Target, an ATP-binding protein from the Terrabacteria group (possibly one domain of it): MAQDRITLTVPSRPEYAKTVRMTAAAIVSRTSLPYDEVDDIRIAAEELFVYACDHSPHEGEVEVEFLIDESNVQIRATLGDAARVADEDAERRAAYATFILGAVCDHFEMSSDDRGTHLTVIKNLPEDQGATESNDGEG

Starting minibinder: DEALKALIEEIKEELEEIKKTGDLARAEKLYKALKKHAFENPEIAKVFEDYKKKLGEIKQKHRKKAEKN

Modelled complex:
Amino acid sequence: MAQDRITLTVPSRPEYAKTVRMTAAAIVSRTSLPYDEVDDIRIAAEELFVYACDHSPHEGEVEVEFLIDESNVQIRATLGDAARVADEDAERRAAYATFILGAVCDHFEMSSDDRGTHLTVIKNLPEDQGATESNDGEG
Amino acid sequence: DEALKALIEEIKEELEEIKKTGDLARAEKLYKALKKHAFENPEIAKVFEDYKKKLGEIKQKHRKKAEKN
């Protein structure tokens, strides 16, 4: 199956975080994903958006892309060229966001190109039940 | 190091907010993250064990309030 791309442009304000979470749920509900994977993706989308808001101006926008195929779901937030938020609370929130994203996603990275700075998370989808990372319940 | 210390401090602050508000959704999110990272970081594993004890107390307190309402 070819990769689907859905792009959501949202004001960079935290009150829209729930909207992003609900949109992520709706987008992946069209797949045959287990509920735990859908829950992880909803959490990832919300945390990613909040991170983007902390590093974007209040009057700006955040572009959130969902890239979906048989192998994974990728969520990508594009941060504009706006002035950075120089705030100790933002730095601590970023550490916490990274901690959460590391638990619900298989890969997390930040990159930059001509379009700006991108924060990407990837959740690998089970191909057959042996494809996922170690089961939490067997810990 | 400094990044891990900052993270643990933020986790402690999040726990205090959860205790104050009884916000179970925030509690479950933190639980999932601590559980996952505990396998790879002994300091996080220690925090997770303490958190499990406190989470039980938080859930019991929240359940009693819901039963009254």
């Amino acid at each position: 199956m070819a990769q689907d791309r859905i792009t959501l442009t949202v004001p960079s304000r935290p009150e829209y975080a729930k909207t992003v979470r609900m949109t992520a749920a709706a987008i992946v509900s069209r797949t045959s994903l287990p509920y735990d994977e859908v829950d992880d993706i909803r959490i990832a989308a919300e945390e990613l958006f909040v991170y983007a808001c902390d590093h974007s101006p209040h009057e700006g926008e955040v572009e959130v892309e969902f890239l979906i195929d048989e192998s994974n779901v990728q969520i990508r937030a594009t941060l504009g060229d706006a002035a950075r938020v120089a705030d100790e609370d933002a730095e601590r929130r970023a550490a916490y966001a990274t901690f959460i994203l590391g638990a619900v996603c298989d890969h997390f990275e930040m990159s930059s190109d001509d379009r700006g700075t991108h924060l990407t998370v990837i959740k690998n989808l089970p191909e057959d039940q042996g494809a996922t990372e170690s089961n939490d319940g067997e810990g | 190091d400094e990044a891990l210390k900052a993270l643990i401090e933020e986790i402690k602050e999040e726990l205090e907010e959860i205790k104050k508000t009884g916000d179970l959704a925030r509690a479950e999110k933190l639980y999932k993250a601590l559980k996952k990272h505990a396998f790879e970081n002994p300091e996080i594993a220690k925090v997770f064990e303490d958190y499990k004890k406190k989470l039980g107390e938080i859930k019991q307190k929240h359940r009693k309030k819901a039963e009254k309402n």

The site is helical. On the target, Tyr96, Phe99 and Ile100 form a hydrophobic patch, flanked by Arg92 and by the acidic Asp39, Asp40 and Glu47. The binder meets it with the first two of its three helices. Every structure and outcome here is computed, and no affinity has been measured. Each mutant makes its changes in the incumbent, the best binder so far, and is compared with it.

What do glutamate 10 to aspartate, glutamate 14 to aspartate and glutamate 57 to lysine do to binding?

Prediction: They impair it severely. In the incumbent, Glu10 forms a salt bridge with the target's Arg92, and both Glu10 and Glu14 lie against the target's Tyr96. Position 57 has no lasting contact. Aspartate keeps the charge but is shorter and less suited to helices, which may explain why the mutant cannot be placed reliably.

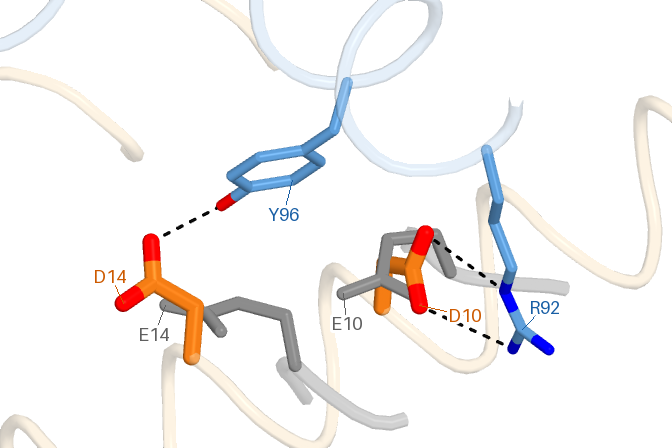
Glutamates 10 and 14 to aspartate beside the target's Arg92 and Tyr96, with old side chains gray, new ones orange and target residues blue. Only one of the repeated predictions is pictured each time, with dashes for its possible hydrogen bonds; some don't hold up in repeat predictions, and the text doesn't count them.

With leucine 7 to phenylalanine and phenylalanine 39 to tryptophan, is binding increased, decreased or unchanged?

Prediction: Greatly decreased. Binder Leu7 rests on the target's Phe99, while binder Phe39 makes no consistent contact. A rigid ring may fit poorly at position 7, but the mutant has no dependable pose to check.

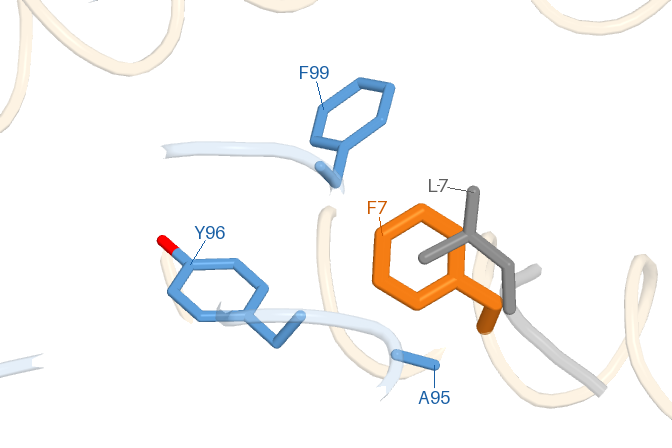
Leucine 7 to phenylalanine, with the target's Ala95, Tyr96 and Phe99.

Would I regret ordering isoleucine 11 to arginine with alanine 33 to tryptophan?

Prediction: Probably; binding gets much worse. Binder Ile11 covers the target's Tyr96 and Phe99, and binder Ala33 sits against Phe99 and Ile100. The mutant's placement is uncertain, but either a charge on this patch or a bulky ring replacing a methyl group could disrupt it.

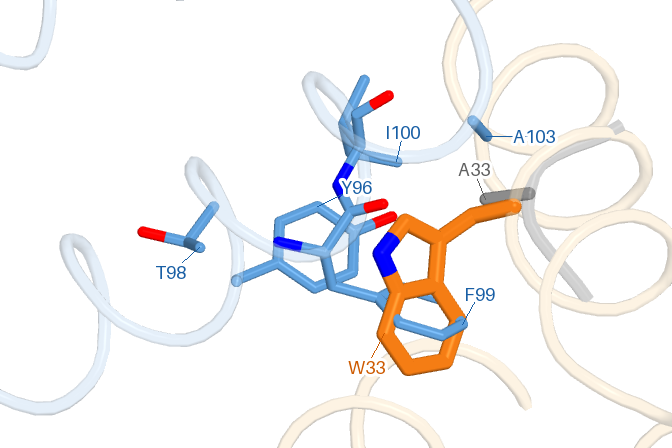
Alanine 33 to tryptophan, overlaid on the incumbent's pose, near the target's Phe99, Ile100 and Ala103.

Plainly, do glutamate 10 to aspartate, lysine 29 to isoleucine and lysine 32 to tyrosine help or harm?

Prediction: They harm binding badly, and no convincing pose emerges. Binder Lys29 pairs with the target's Glu47, and binder Lys32 with Asp39 and Asp40. Neutral replacements cannot form those salt bridges, and position 10 is shortened too, so the blame cannot be divided.

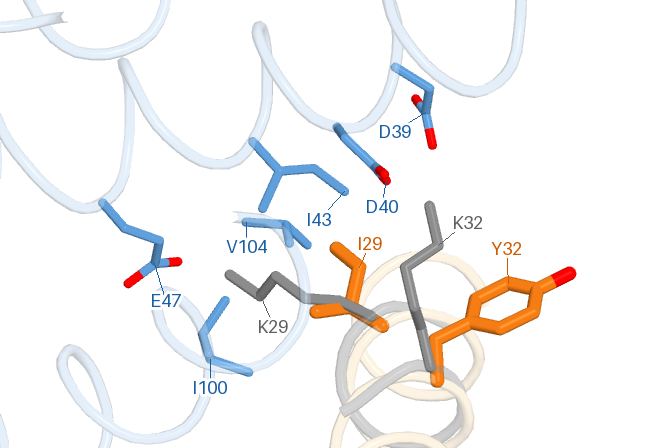
Lysine 29 to isoleucine and lysine 32 to tyrosine, overlaid on the incumbent's pose, near the target's Asp39, Asp40, Ile43 and Glu47.

What happens to binding with glutamate 10 to glutamine and alanine 33 to isoleucine?

Prediction: It likely falls a long way. Binder Gln10 still touches the target's Arg92 but forms no salt bridge. Binder Ile33 keeps the target's Phe99, trading Ile100 for Ala103 and Val104. The binder shifts, gaining salt bridges through Asp23 and Arg26, while its Ile11 leaves Phe99 and its Lys29 leaves Glu47 and Ile100. The larger residue at 33 may be displacing the helix.

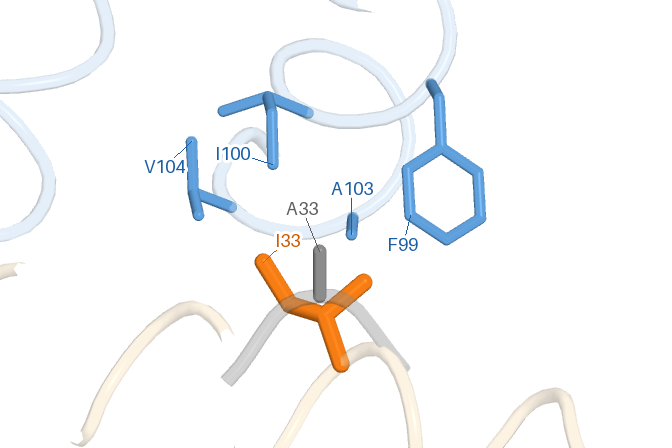
Alanine 33 to isoleucine, with the target's Phe99, Ile100, Ala103 and Val104.

How do glutamate 14 to leucine, histidine 37 to glutamine and phenylalanine 39 to tyrosine affect binding?

Prediction: They weaken it drastically. Binder His37 lies against the target's Phe99 and hydrogen-bonds to its backbone, binder Glu14 touches the target's Tyr96, and position 39 has no regular partner. Without a trustworthy pose for the mutant, the cause stays open.

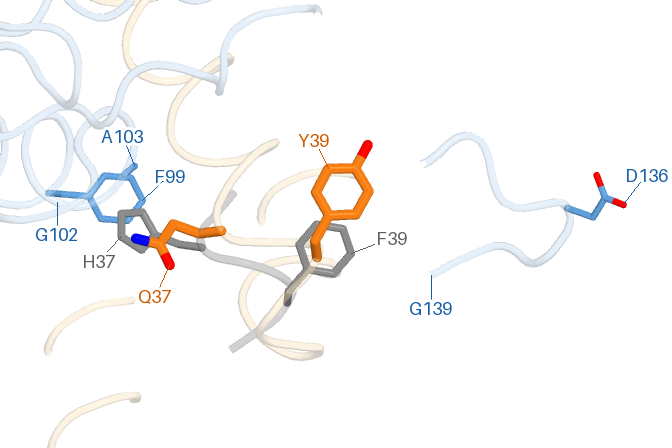
Histidine 37 to glutamine and phenylalanine 39 to tyrosine, with the target's Phe99, Gly102 and Ala103.

Do glutamate 9 to aspartate and leucine 34 to alanine increase binding, decrease it or leave it unchanged?

Prediction: They decrease it. Binder position 9 has no persistent contact either way. Binder Leu34 presses on the target's Phe99, which alanine hardly reaches, so lost hydrophobic contact is the likelier cause.

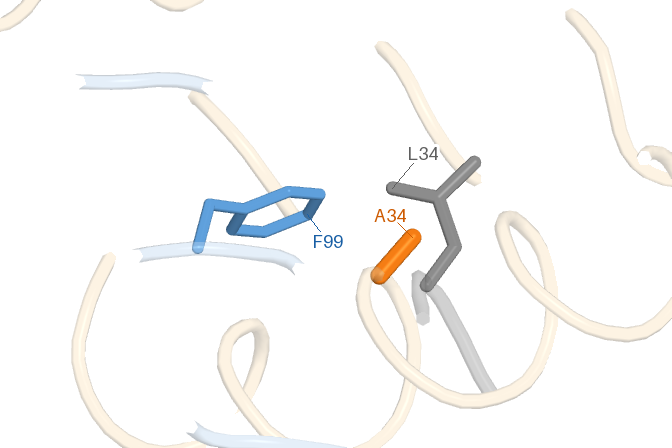
Leucine 34 to alanine, beside the target's Phe99.

Would I regret ordering isoleucine 11 to methionine, glutamate 14 to methionine and phenylalanine 39 to threonine?

Prediction: Probably; binding gets worse. Binder Met14 keeps the target's Tyr96, and position 39 stays off the interface, but Met11 fails to hold isoleucine's contacts with Tyr96 and Phe99. Binder Glu10 and Leu30 also lose packing against the target's Arg92 and Tyr96, respectively. Flexible methionine may support this patch less well than branched isoleucine.

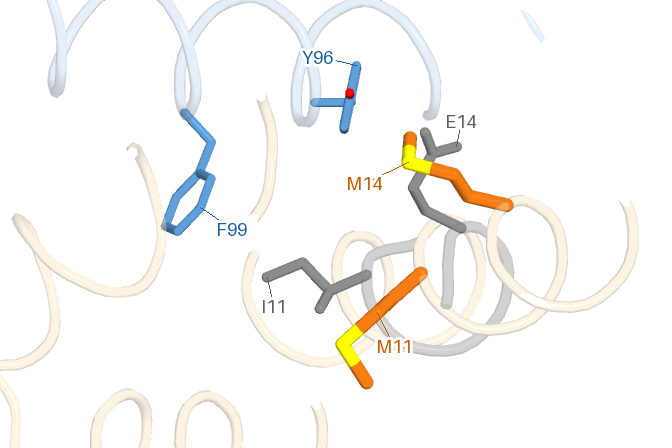
Isoleucine 11 and glutamate 14 to methionine, with the target's Tyr96 and Phe99.

Do glutamate 14 to tryptophan and lysine 29 to phenylalanine help or harm?

Prediction: They harm binding greatly. The binder moves, and its Trp14 meets the target's Glu47 instead of Tyr96. Binder Phe29 gives up lysine's salt bridge and nestles among the target's Asp40, Ile43, Ala44, Ile100 and Val104. Meanwhile binder Ile11 and Ala33 both lose the target's Phe99, suggesting that the rings are accommodated at the central patch's expense.

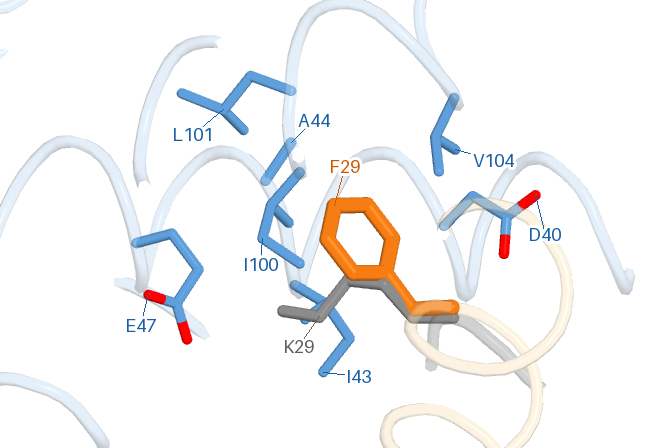
Lysine 29 to phenylalanine, with the incumbent overlaid on the new pose, near the target's Asp40, Ile43, Ile100 and Val104.

What happens to binding with alanine 6 to leucine, glutamate 13 to isoleucine and tyrosine 31 to leucine?

Prediction: It likely goes up, and this mutant becomes the incumbent. Binder Ala6 had no stable contact and Glu13 only grazed the target's Arg92. Both replacements now lie against that arginine, whose long hydrocarbon stem plausibly suits them. Position 31 stays off the interface. The pose shifts, bringing binder Leu7 onto the target's Ala95 and Tyr96, while the binder's Lys29 and Lys32 lose their bridges to Glu47 and Asp39, respectively.

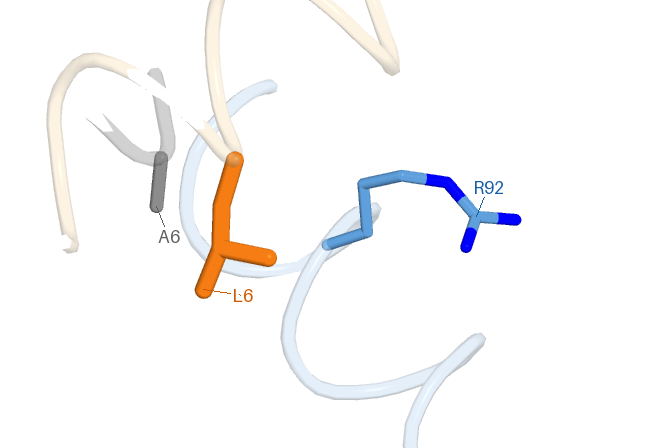
Alanine 6 to leucine, beside the target's Arg92.

What do glutamate 2 to arginine and lysine 29 to alanine do to binding?

Prediction: They enhance it, and both are carried forward. Binder Arg2 forms a salt bridge with the target's Glu91, where glutamate had no partner. Binder Lys29, which in the incumbent bridges the target's Asp36 and Asp40, gives way to an alanine touching only Ile43. An unfavorable approach between binder Lys32 and target Lys123 also disappears. The new charge pair may outweigh the losses, or a small residue may simply fit better at 29.

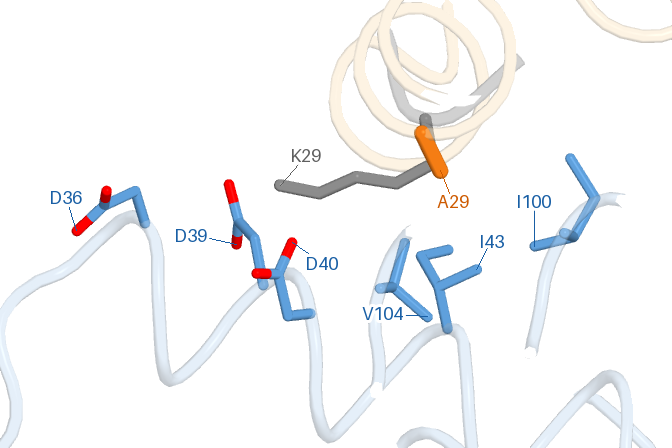
Lysine 29 to alanine, with the target's Asp36, Asp39, Asp40 and Ile43.

With leucine 7 to alanine, glutamate 9 to alanine and glutamate 14 to aspartate, is binding increased, decreased or unchanged?

Prediction: Sharply decreased. Binder Ala7 keeps the target's Phe99 but loses Ala95 and Tyr96. Binder Ala9 only brushes the target's Arg92, and binder Ile13 slips off it. Binder Asp14 gains a hydrogen bond to the target's Tyr96, apparently too little to offset the thinner packing.

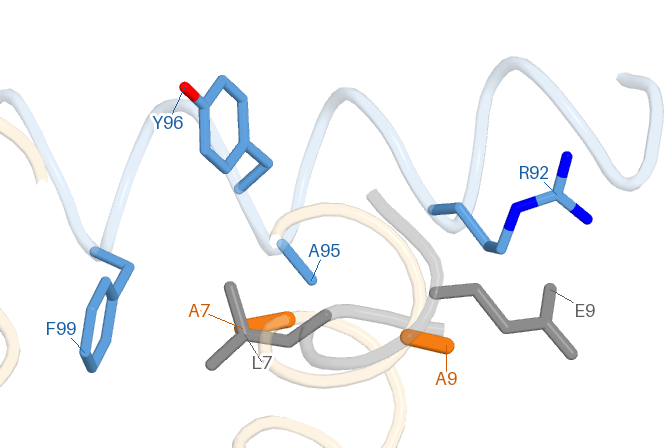
Leucine 7 and glutamate 9 to alanine, with the target's Arg92, Ala95, Tyr96 and Phe99.

Would I regret ordering arginine 2 to tyrosine, alanine 25 to tyrosine and leucine 30 to valine?

Prediction: Probably; binding gets far worse. Binder Tyr2 cannot form the salt bridge with the target's Glu91. Binder Tyr25 meets the target's Arg42 rather than Asp39 and Ile43, and the shorter Val30 keeps Tyr96 but misses Ile100. Any of these losses could matter.

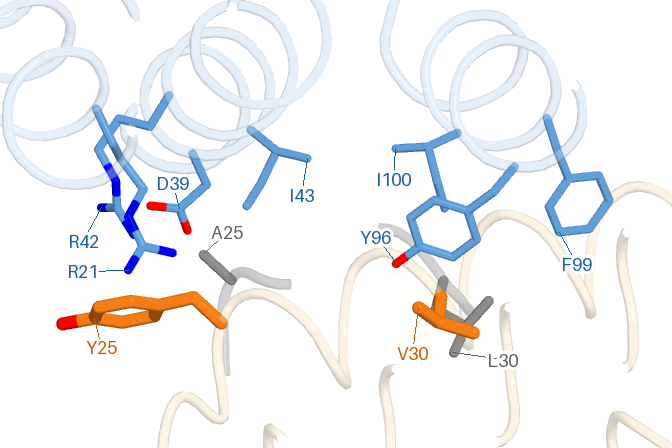
Alanine 25 to tyrosine and leucine 30 to valine, with the target's Asp39, Arg42, Ile43, Tyr96 and Ile100.

Plainly, do glutamate 10 to glutamine and glutamate 14 to phenylalanine help or harm?

Prediction: They harm binding severely. Binder Gln10 offers the target's Arg92 a hydrogen bond in place of a salt bridge. Binder Phe14 still touches the target's Tyr96, but binder Ile11 loses it, and binder Leu7 loses Ala95. Every mutant altering Glu10 so far fares badly, suggesting that its charge and reach both matter, though it is never changed alone.

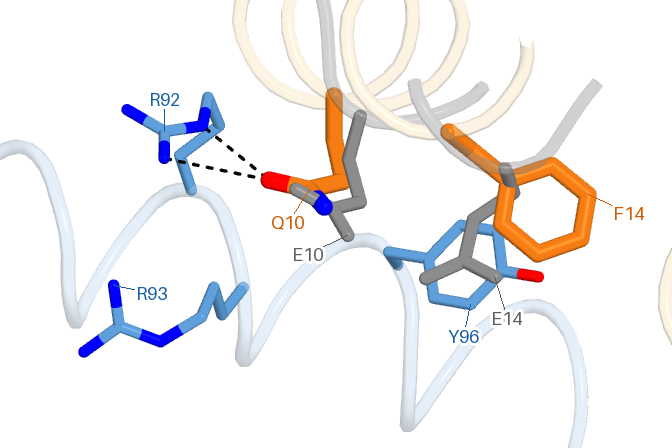
Glutamate 10 to glutamine and glutamate 14 to phenylalanine, with the target's Arg92, Arg93 and Tyr96.

What happens to binding with alanine 25 to isoleucine, histidine 37 to asparagine and histidine 62 to tryptophan?

Prediction: It likely rises, making this the new incumbent. Binder Ile25 touches the target's Asp39 and Ile43, as alanine did, Asn37 stays on the target's Phe99, and position 62 remains off the interface. Isoleucine may fill the space more snugly, but the unchanged partners leave the gain unexplained.

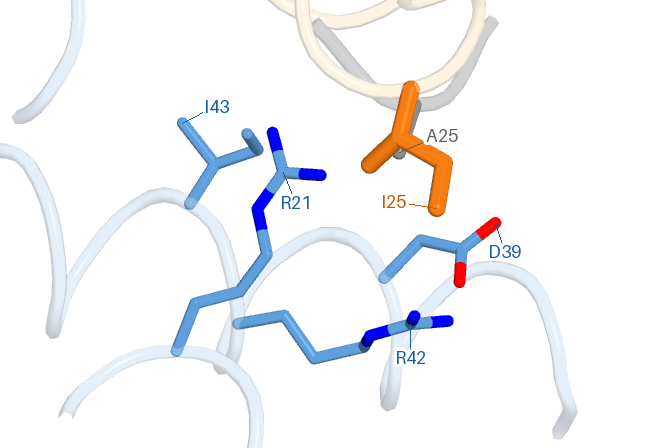
Alanine 25 to isoleucine, with the target's Arg21, Asp39, Arg42 and Ile43.

How do glutamate 14 to glutamine, lysine 36 to leucine and glutamate 57 to lysine affect binding?

Prediction: They leave it about the same, so the incumbent stays. Binder Gln14 keeps the target's Tyr96. Binder Leu36 keeps the target's Ala103 but drops lysine's hydrogen bond to the Gly102 backbone, and position 57 still has no partner. Neither that bond nor the charge at 14 seems essential.

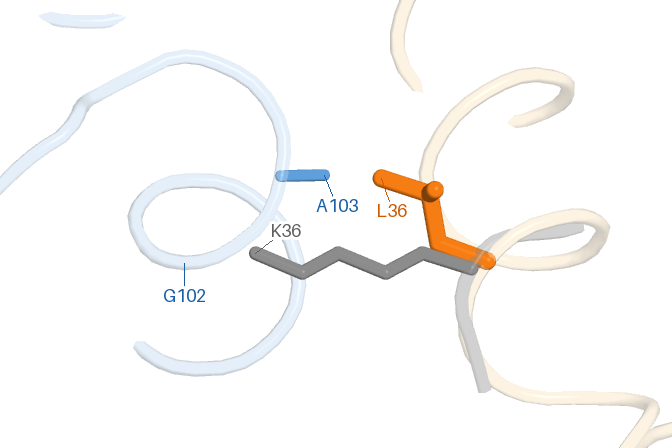
Lysine 36 to leucine, with the target's Gly102 and Ala103.

The best design carries Arg2, Leu6, Ile13, Ile25, Ala29, Leu31, Asn37 and Trp62. Its modelled interface is confident, and it is predicted to bind far better than the start.

Final minibinder: DRALKLLIEEIKIELEEIKKTGDLIRAEALLKALKKNAFENPEIAKVFEDYKKKLGEIKQKWRKKAEKN

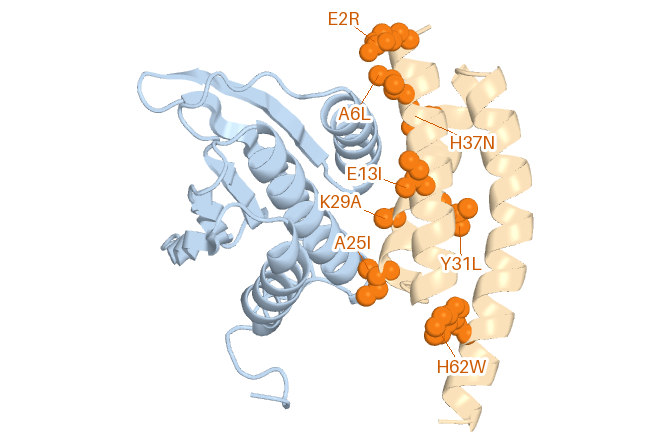
The final complex, with the target pale blue, the binder pale orange and side chains that differ from the start as orange spheres.

The predictions favor covering the target's Tyr96, Phe99 and Ile100 with branched hydrophobic residues, binder Leu7, Ile11, Leu30 and Leu34, around a small Ala33. At the target's Arg92, they favor binder Glu10 for the salt bridge, flanked by Leu6 and Ile13. Binder Ile25 and Ala29 suit the target's Ile43, and the compact, polar Asn37 sits against Phe99. Charges line the rim, where binder Arg2 pairs with the target's Glu91, binder Asp23 with Lys18 and Arg21, and binder Lys32 with Asp40.

The predictions argue against shortening or neutralizing binder Glu10, shrinking the leucines at 7, 30 and 34, enlarging Ala33, or placing aromatic rings at 7, 14, 25 or 29. Position 14 appears best left as glutamate or glutamine. Because every mutant combines changes, each of these preferences is an inference.